Interviewer: A phenylalanine sits in a proline-rich loop of our target, a PIG-L family deacetylase from Actinomycetes, with a miniature helical binder alongside it.

The target sequence is MSGRRFAECEISDPGTPLDVWQPWIRRLPTVDPAEFATAPLQIIAPHPDDEVLGVGALAAYLTDADVSVSIIAVTDGEASHPGSPTRTPADLAAVRRQESERAARVLGIDDITYLGLPDGRVGENEDRLVALLSERITVGATVAAPLRDDGHPDHEATARAAITAARRRGARVIEYPIWMWHWSFPADPAIDWPRARRLELPPTTAARKREAADHFRTQTEPLSPDPADRAVLPPHVLERLLGLDEVVLL

The binder starts as SKSKKKRIKKYLKAIIAILKAIDALEELEEESDDEDEKFALRMIIRILEAIEEIVAFELRRIRRQKR

Backbone model:
Amino acid sequence: MSGRRFAECEISDPGTPLDVWQPWIRRLPTVDPAEFATAPLQIIAPHPDDEVLGVGALAAYLTDADVSVSIIAVTDGEASHPGSPTRTPADLAAVRRQESERAARVLGIDDITYLGLPDGRVGENEDRLVALLSERITVGATVAAPLRDDGHPDHEATARAAITAARRRGARVIEYPIWMWHWSFPADPAIDWPRARRLELPPTTAARKREAADHFRTQTEPLSPDPADRAVLPPHVLERLLGLDEVVLL
Amino acid sequence: SKSKKKRIKKYLKAIIAILKAIDALEELEEESDDEDEKFALRMIIRILEAIEEIVAFELRRIRRQKR
Repeated sequence: MSGRRFAECEISDPGTPLDVWQPWIRRLPTVDPAEFATAPLQIIAPHPDDEVLGVGALAAYLTDADVSVSIIAVTDGEASHPGSPTRTPADLAAVRRQESERAARVLGIDDITYLGLPDGRVGENEDRLVALLSERITVGATVAAPLRDDGHPDHEATARAAITAARRRGARVIEYPIWMWHWSFPADPAIDWPRARRLELPPTTAARKREAADHFRTQTEPLSPDPADRAVLPPHVLERLLGLDEVVLL
Repeated sequence: SKSKKKRIKKYLKAIIAILKAIDALEELEEESDDEDEKFALRMIIRILEAIEEIVAFELRRIRRQKR
């Protein structure tokens, strides 16, 4: 089951370093981001931060070109710190919505829809998610969803639901990796590399992506010194997501 | 295991070395005015790409092993 790859490669493991990925990414065929400027972009985010870490630079490019960009947040990411002595899931949901709103403003996005599905249980709610997305995807839009093989069960369930709903709406899907960069490697046969495209985006969009990502303090910094409050996005994970050109699978 | 992690690290090191070799050969190909040289370089690059795929396939197999 592909969802186990996230669980089988510990976040504390270095994973595949940025400098291993960079020469591989440079070899990928490119896609001109202007190709996405003819329809609205709807970013389907399993957890707060995925929308920025996956396609934040593309989003900034498109909003600068006056393209409508919106976020559909599947969960509030409220289960990110199980057993936290300092924050309840309700506290985290509220704070993480605020973080998303601040990050979205940096990217020029003012439209976020919150579906409120339970964090960690998207797969159990997949049929419900298909229905919710089918109601909210604009006919003919571009839908940015997580990679179907991203390795995290919420990401993979979100991808399946988004693909089904987009088909119903005549929308096209692009898939963005998040956790794939951690457990995978160049030419990994588990990844359908012929579908991969590197986005050639202006350096100013990468800077805005970094600025937007800085708002997810609950994920990038410990909530407290307690082990249950440790950062969910440690520096070696962030280095890949912020340091690589954005890649989508078409 | 510690031994498995060391083997994975060595496979990643091999992958980056192959990718760097390909980059250097592509620069030579771009700079060349000799069509026979360009052809030879393109063939060498294709062989290295195939070798990289084989290395990646083996690394995937190792990652699937329990220890």

How does the binder sit against that residue, Phe185?

Designer: Its second helix lies along the Phe185 loop, while its first runs past the target's Val20, Trp24 and Arg27. All structures and binding effects here are computed, with nothing measured. Each design is compared with the reference, the best so far.

Interviewer: What does Ile16Leu do in the first helix?

Designer: It is predicted to be strongly beneficial, and this design becomes the reference. Leucine keeps isoleucine's contacts with the target's Asp19 and Val20 and also reaches Pro23, although the binder's Phe57 loosens from target Pro189. Branching farther from the backbone probably fits this surface better.

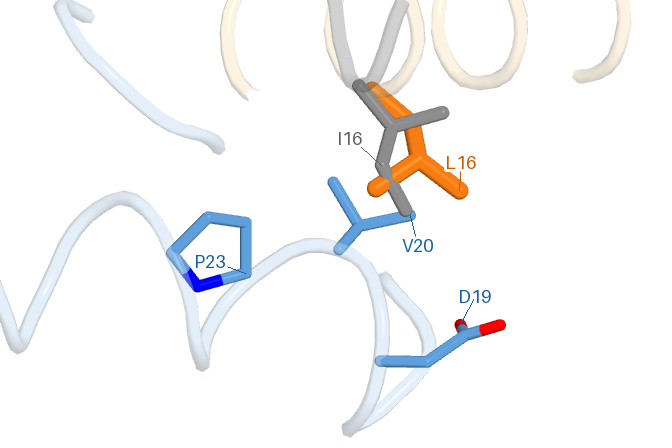
Ile16Leu beside Asp19, Val20 and Pro23, with the old side chain gray, the new one orange and target residues blue. The close-ups each come from a single predicted structure, whose polar contacts are dashed; the text goes by what most predictions agree on, which may be fewer bonds.

Interviewer: And Glu26Asp with Glu53Gln, one in each helix?

Designer: The pair is predicted to be neutral, so the reference stays. The shorter acid still forms a salt bridge with target Arg27, and glutamine, like glutamate, only grazes target Ala187.

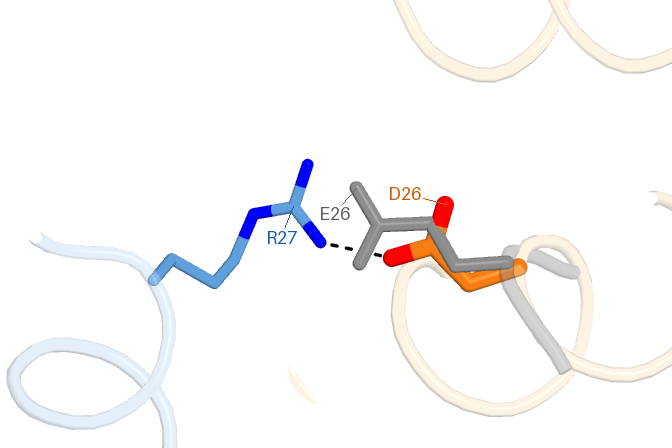
Glu26Asp with the target's Arg27.

Interviewer: What about Phe57Ala, in the second helix?

Designer: Neutral again, in the prediction. Either side chain just brushes target Pro189, so the ring seems to contribute little.

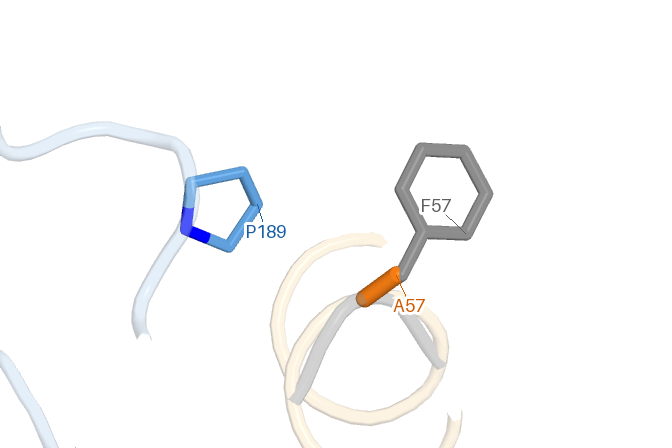
Phe57Ala near the target's Pro189.

Interviewer: One turn along, how does Arg60Leu fare?

Designer: This substitution is predicted to be deleterious. Arginine lies against the target's Trp183, Phe185 and Pro189 and pairs with Asp188; leucine retains only Pro189. Those losses apparently outweigh both relief from the target's like-charged Arg5 and new packing of binder Arg63 on Phe185.

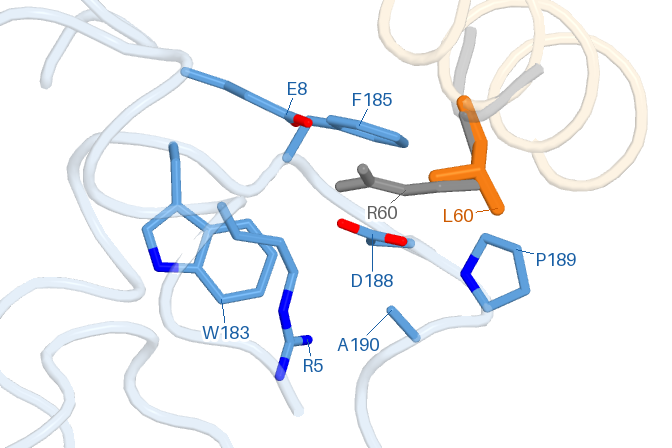
Arg60Leu among the target's Arg5, Trp183, Phe185, Asp188 and Pro189.

Interviewer: And Ala56Gly, in the same helix?

Designer: A deleterious effect is predicted. Alanine rests on target Phe185 and Ala187, which glycine hardly reaches, and binder Arg63 loses its hydrogen bond to the backbone of target Trp183. The methyl group probably fills a small space, and glycine may also loosen the helix.

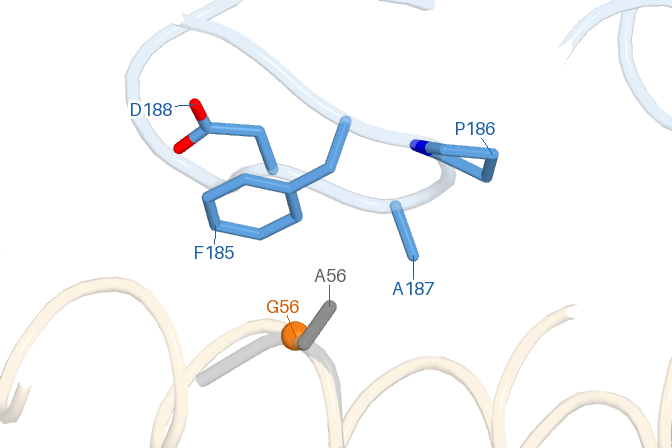
Ala56Gly beside the target's Phe185 and Ala187.

Interviewer: What happens with Glu49Asp plus Glu52Arg, earlier in that helix?

Designer: Together they are predicted to be strongly deleterious. Glu49 pairs with target Arg27 and Glu52 lies on target Trp24 in the reference, but this design has no reliable modelled placement. Shortening an acid and adding positive charge near Arg27 could each contribute.

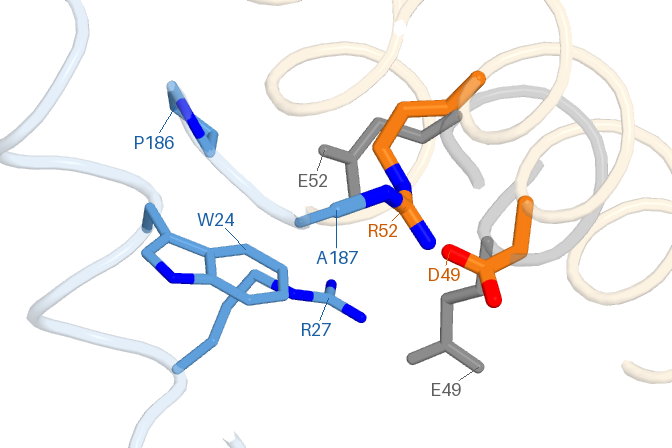
Glu52Arg and Glu49Asp with the target's Trp24 and Arg27.

Interviewer: How about Glu49Arg with Arg63Thr?

Designer: That combination is predicted to be deleterious. Arg49 touches target Arg27, but puts like charges together where there was a salt bridge. Near the helix end, Thr63 loses arginine's hydrogen bond to target Trp183 and makes no lasting contact. Either change could be responsible.

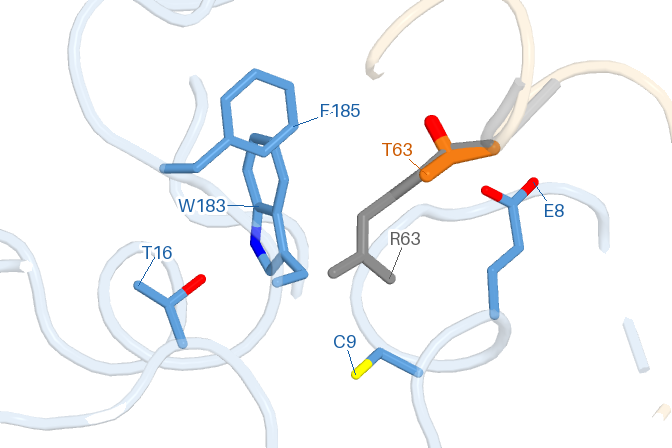
Arg63Thr near the target's Trp183 and Phe185.

Interviewer: And Glu53Phe with Leu59Ile, both in the second helix?

Designer: The prediction is deleterious. Phe53 merely skims target Ala187 and Pro189, Ile59 meets Phe185 as leucine does, and binder Arg60 slips off target Trp183. Isoleucine's shape may fit less well, but the contacts don't settle the cause.

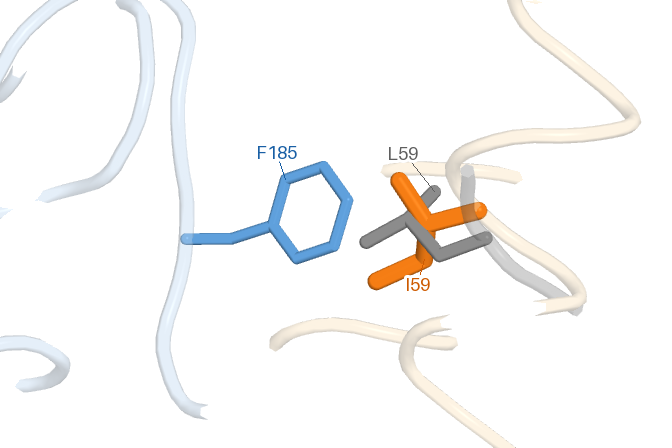
Leu59Ile against the target's Phe185.

Interviewer: What does Ala56Val do?

Designer: It is predicted to be strongly deleterious. Valine keeps target Phe185 but trades Ala187 for Asp188. Contacts shift elsewhere too: the binder's Leu12 gains packing, while its Lys5 loses a salt bridge to target Asp13 and its Arg60 leaves Trp183. Given the glycine result, I infer a space about the size of a methyl group.

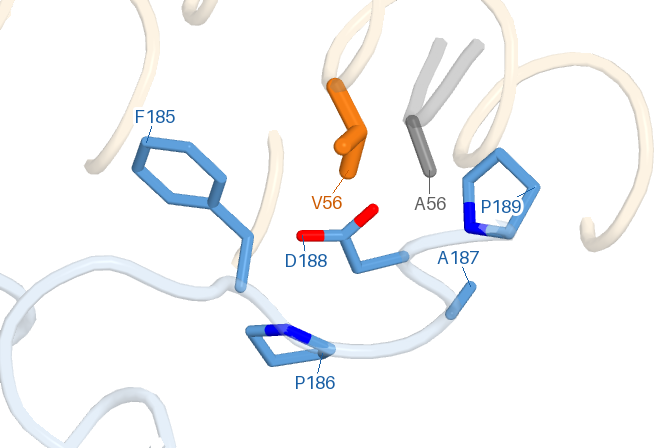
Ala56Val beside the target's Phe185, Ala187 and Asp188.

Interviewer: And Glu26Asp by itself?

Designer: Alone, it is predicted to be neutral. The salt bridge to target Arg27 survives, though binder Arg60 comes away from target Trp183. That particular loss therefore seems insufficient to explain the setbacks it accompanies elsewhere.

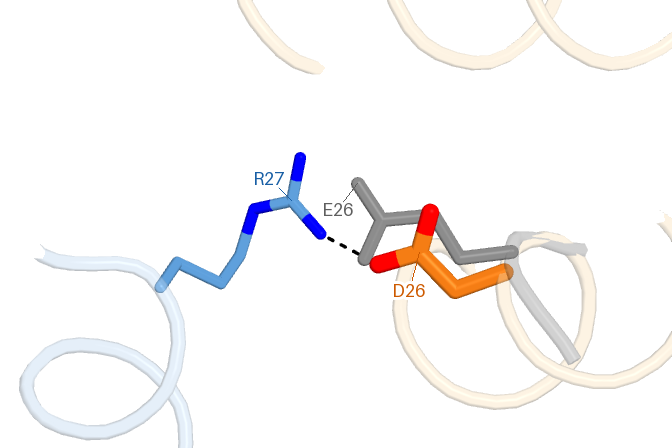
The single substitution Glu26Asp with the target's Arg27.

Interviewer: How does Leu59Asp compare?

Designer: The predicted effect is strongly deleterious, leaving the binder without a dependable placement. Leucine covers target Phe185, and a short, charged side chain that prefers water is probably a poor partner for that ring.

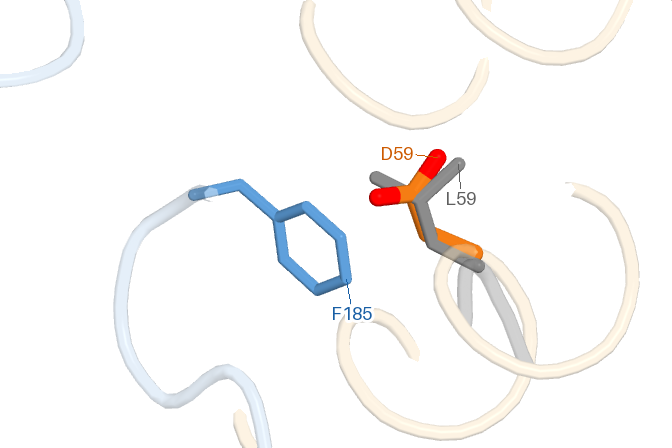
Leu59Asp laid onto the reference pose, beside the target's Phe185.

Interviewer: What about Ile22Gln, in the first helix, with Ala56Pro?

Designer: This design is predicted to be strongly deleterious. Gln22 contacts target Arg27 more fully than isoleucine does, and Pro56 still meets Phe185 and Ala187, but the bridge from binder Lys5 to target Asp13 disappears. I suspect proline distorts the helix, although the pair doesn't isolate it.

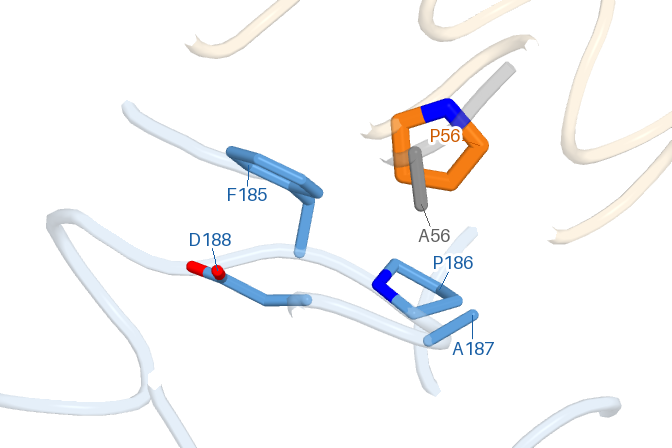
Ala56Pro beside the target's Phe185 and Ala187.

Interviewer: And Leu12Phe, in the first helix?

Designer: It is predicted to be neutral, so it isn't kept. The ring extends leucine's contact with target Thr16 to Gly15 and Pro17, while binder Arg63 loses its hydrogen bond. Touching more surface need not improve a design.

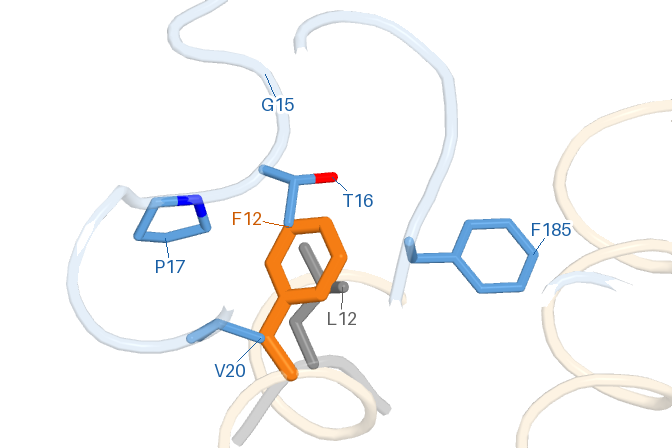
Leu12Phe along the target's Gly15, Thr16 and Pro17.

Interviewer: What comes of Glu49Asp with Glu52Tyr?

Designer: These substitutions are predicted to be strongly deleterious. The original contacts with target Arg27 and Trp24 give way to an uncertain pose. Both designs containing Asp49 behave this way, but both also enlarge residue 52, so the cause stays open.

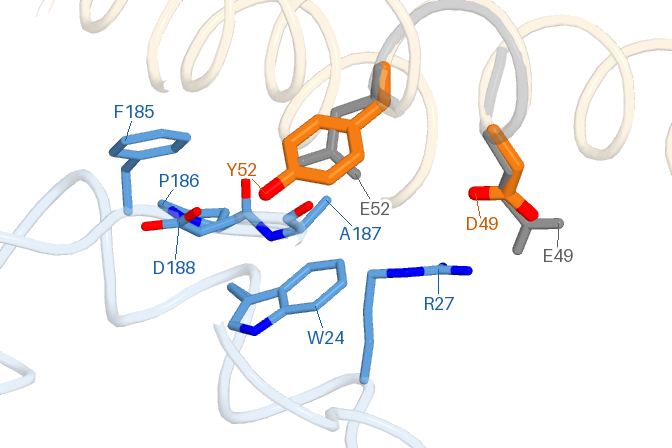
Glu52Tyr and Glu49Asp laid onto the reference pose, near the target's Trp24, Arg27 and Ala187.

Interviewer: And Ile22Met with Glu52Leu?

Designer: They are predicted to be beneficial, and both join Leu16 in the new reference. Met22 lies against target Arg27, which isoleucine only grazes, and Leu52 adds Ala187 to the existing Trp24 contact. The binder's Asp23 also gains a salt bridge to Arg27, while its Leu16 leaves Asp19. A nonpolar side chain plausibly suits Trp24 better than an acid, but neither substitution can take sole credit.

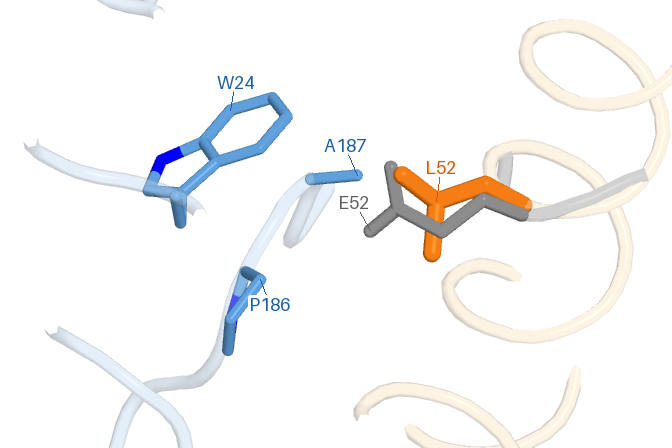
Glu52Leu with the target's Trp24, Pro186 and Ala187.

Interviewer: From there, what do Leu16Val and Glu26Met do?

Designer: Jointly they are predicted to be deleterious. Val16 still touches target Val20, but Met26 gives up the salt bridge and scarcely reaches Arg27. The missing charge may matter, as may returning to a side chain that branches near the backbone at 16.

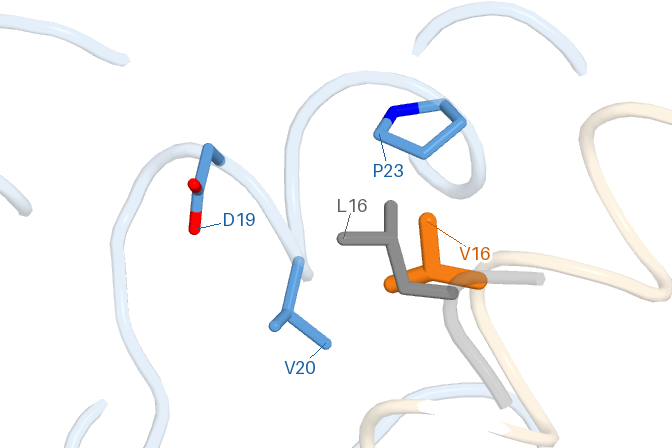
Leu16Val near the target's Asp19, Val20 and Pro23.

Interviewer: How about Phe39Ala with Phe57Ala?

Designer: Removing both rings from the second helix is predicted to be neutral. Position 39 has no stable target contact before or after, and 57 stays at the fringe of target Pro189. The reference is unchanged.

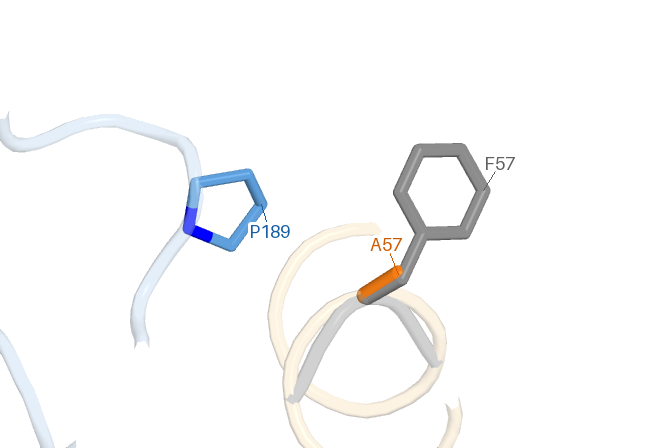
Phe57Ala with the target's Pro189.

Interviewer: And Asp23Glu, in the first helix?

Designer: The prediction is neutral here too. Aspartate bridges the target's Arg26 and Arg27; glutamate keeps Arg26 and exchanges Arg27 for packing on target Pro23, apparently an even trade.

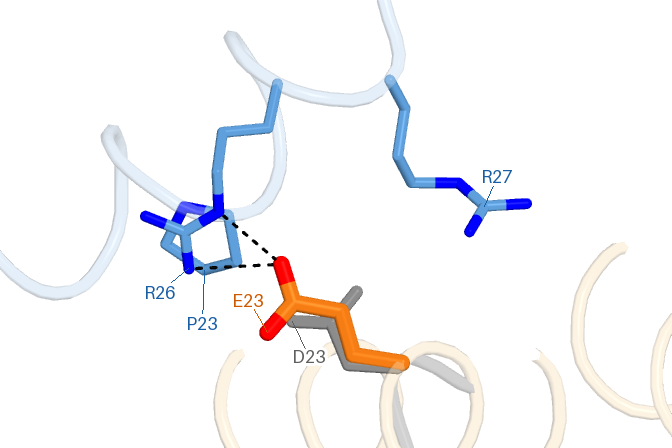
Asp23Glu with the target's Pro23, Arg26 and Arg27.

Interviewer: Which design is best overall?

Designer: The one carrying Ile16Leu, Ile22Met and Glu52Leu. It is predicted to be far better than the start, with a confidently modelled interface.

Its sequence is SKSKKKRIKKYLKAILAILKAMDALEELEEESDDEDEKFALRMIIRILEAILEIVAFELRRIRRQKR

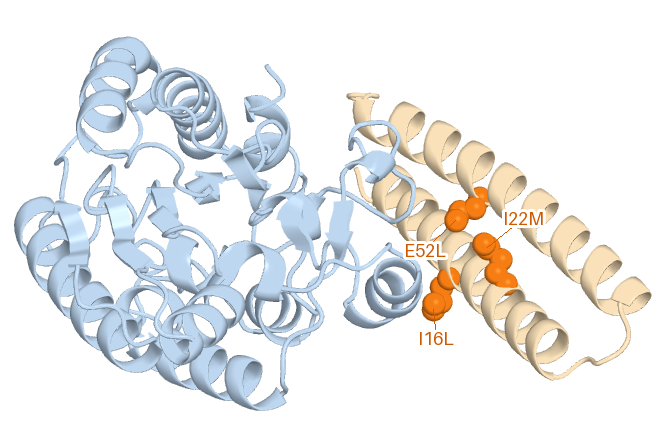
The final complex, with the target pale blue, the binder pale orange and side chains that differ from the start as orange spheres.

Interviewer: So what does this target want from a binder?

Designer: The predictions favor nonpolar packing with well-placed charges around it. On the first helix, that means Leu16 on target Val20, and acids at 23 and 26, of either length, facing the target's Arg26 and Arg27. Binder Ile15 and Leu19 also pack at the interface, though neither is varied here. Met22 on target Arg27 and Leu52 on Trp24 are favored as a pair.

Against the target's Phe185 loop, the predictions favor alanine at 56, leucine at 59 and arginine at 60, which both packs and pairs with Asp188. Binder positions 12, 39 and 57 look more forgiving. The things to avoid are shrinking or enlarging Ala56, placing an acid at 59 and replacing Arg60 with leucine. Less certainly, because the evidence comes from paired substitutions, avoid positive charge near target Arg27, an uncharged residue at 26, and Asp49 combined with a bulky residue at 52.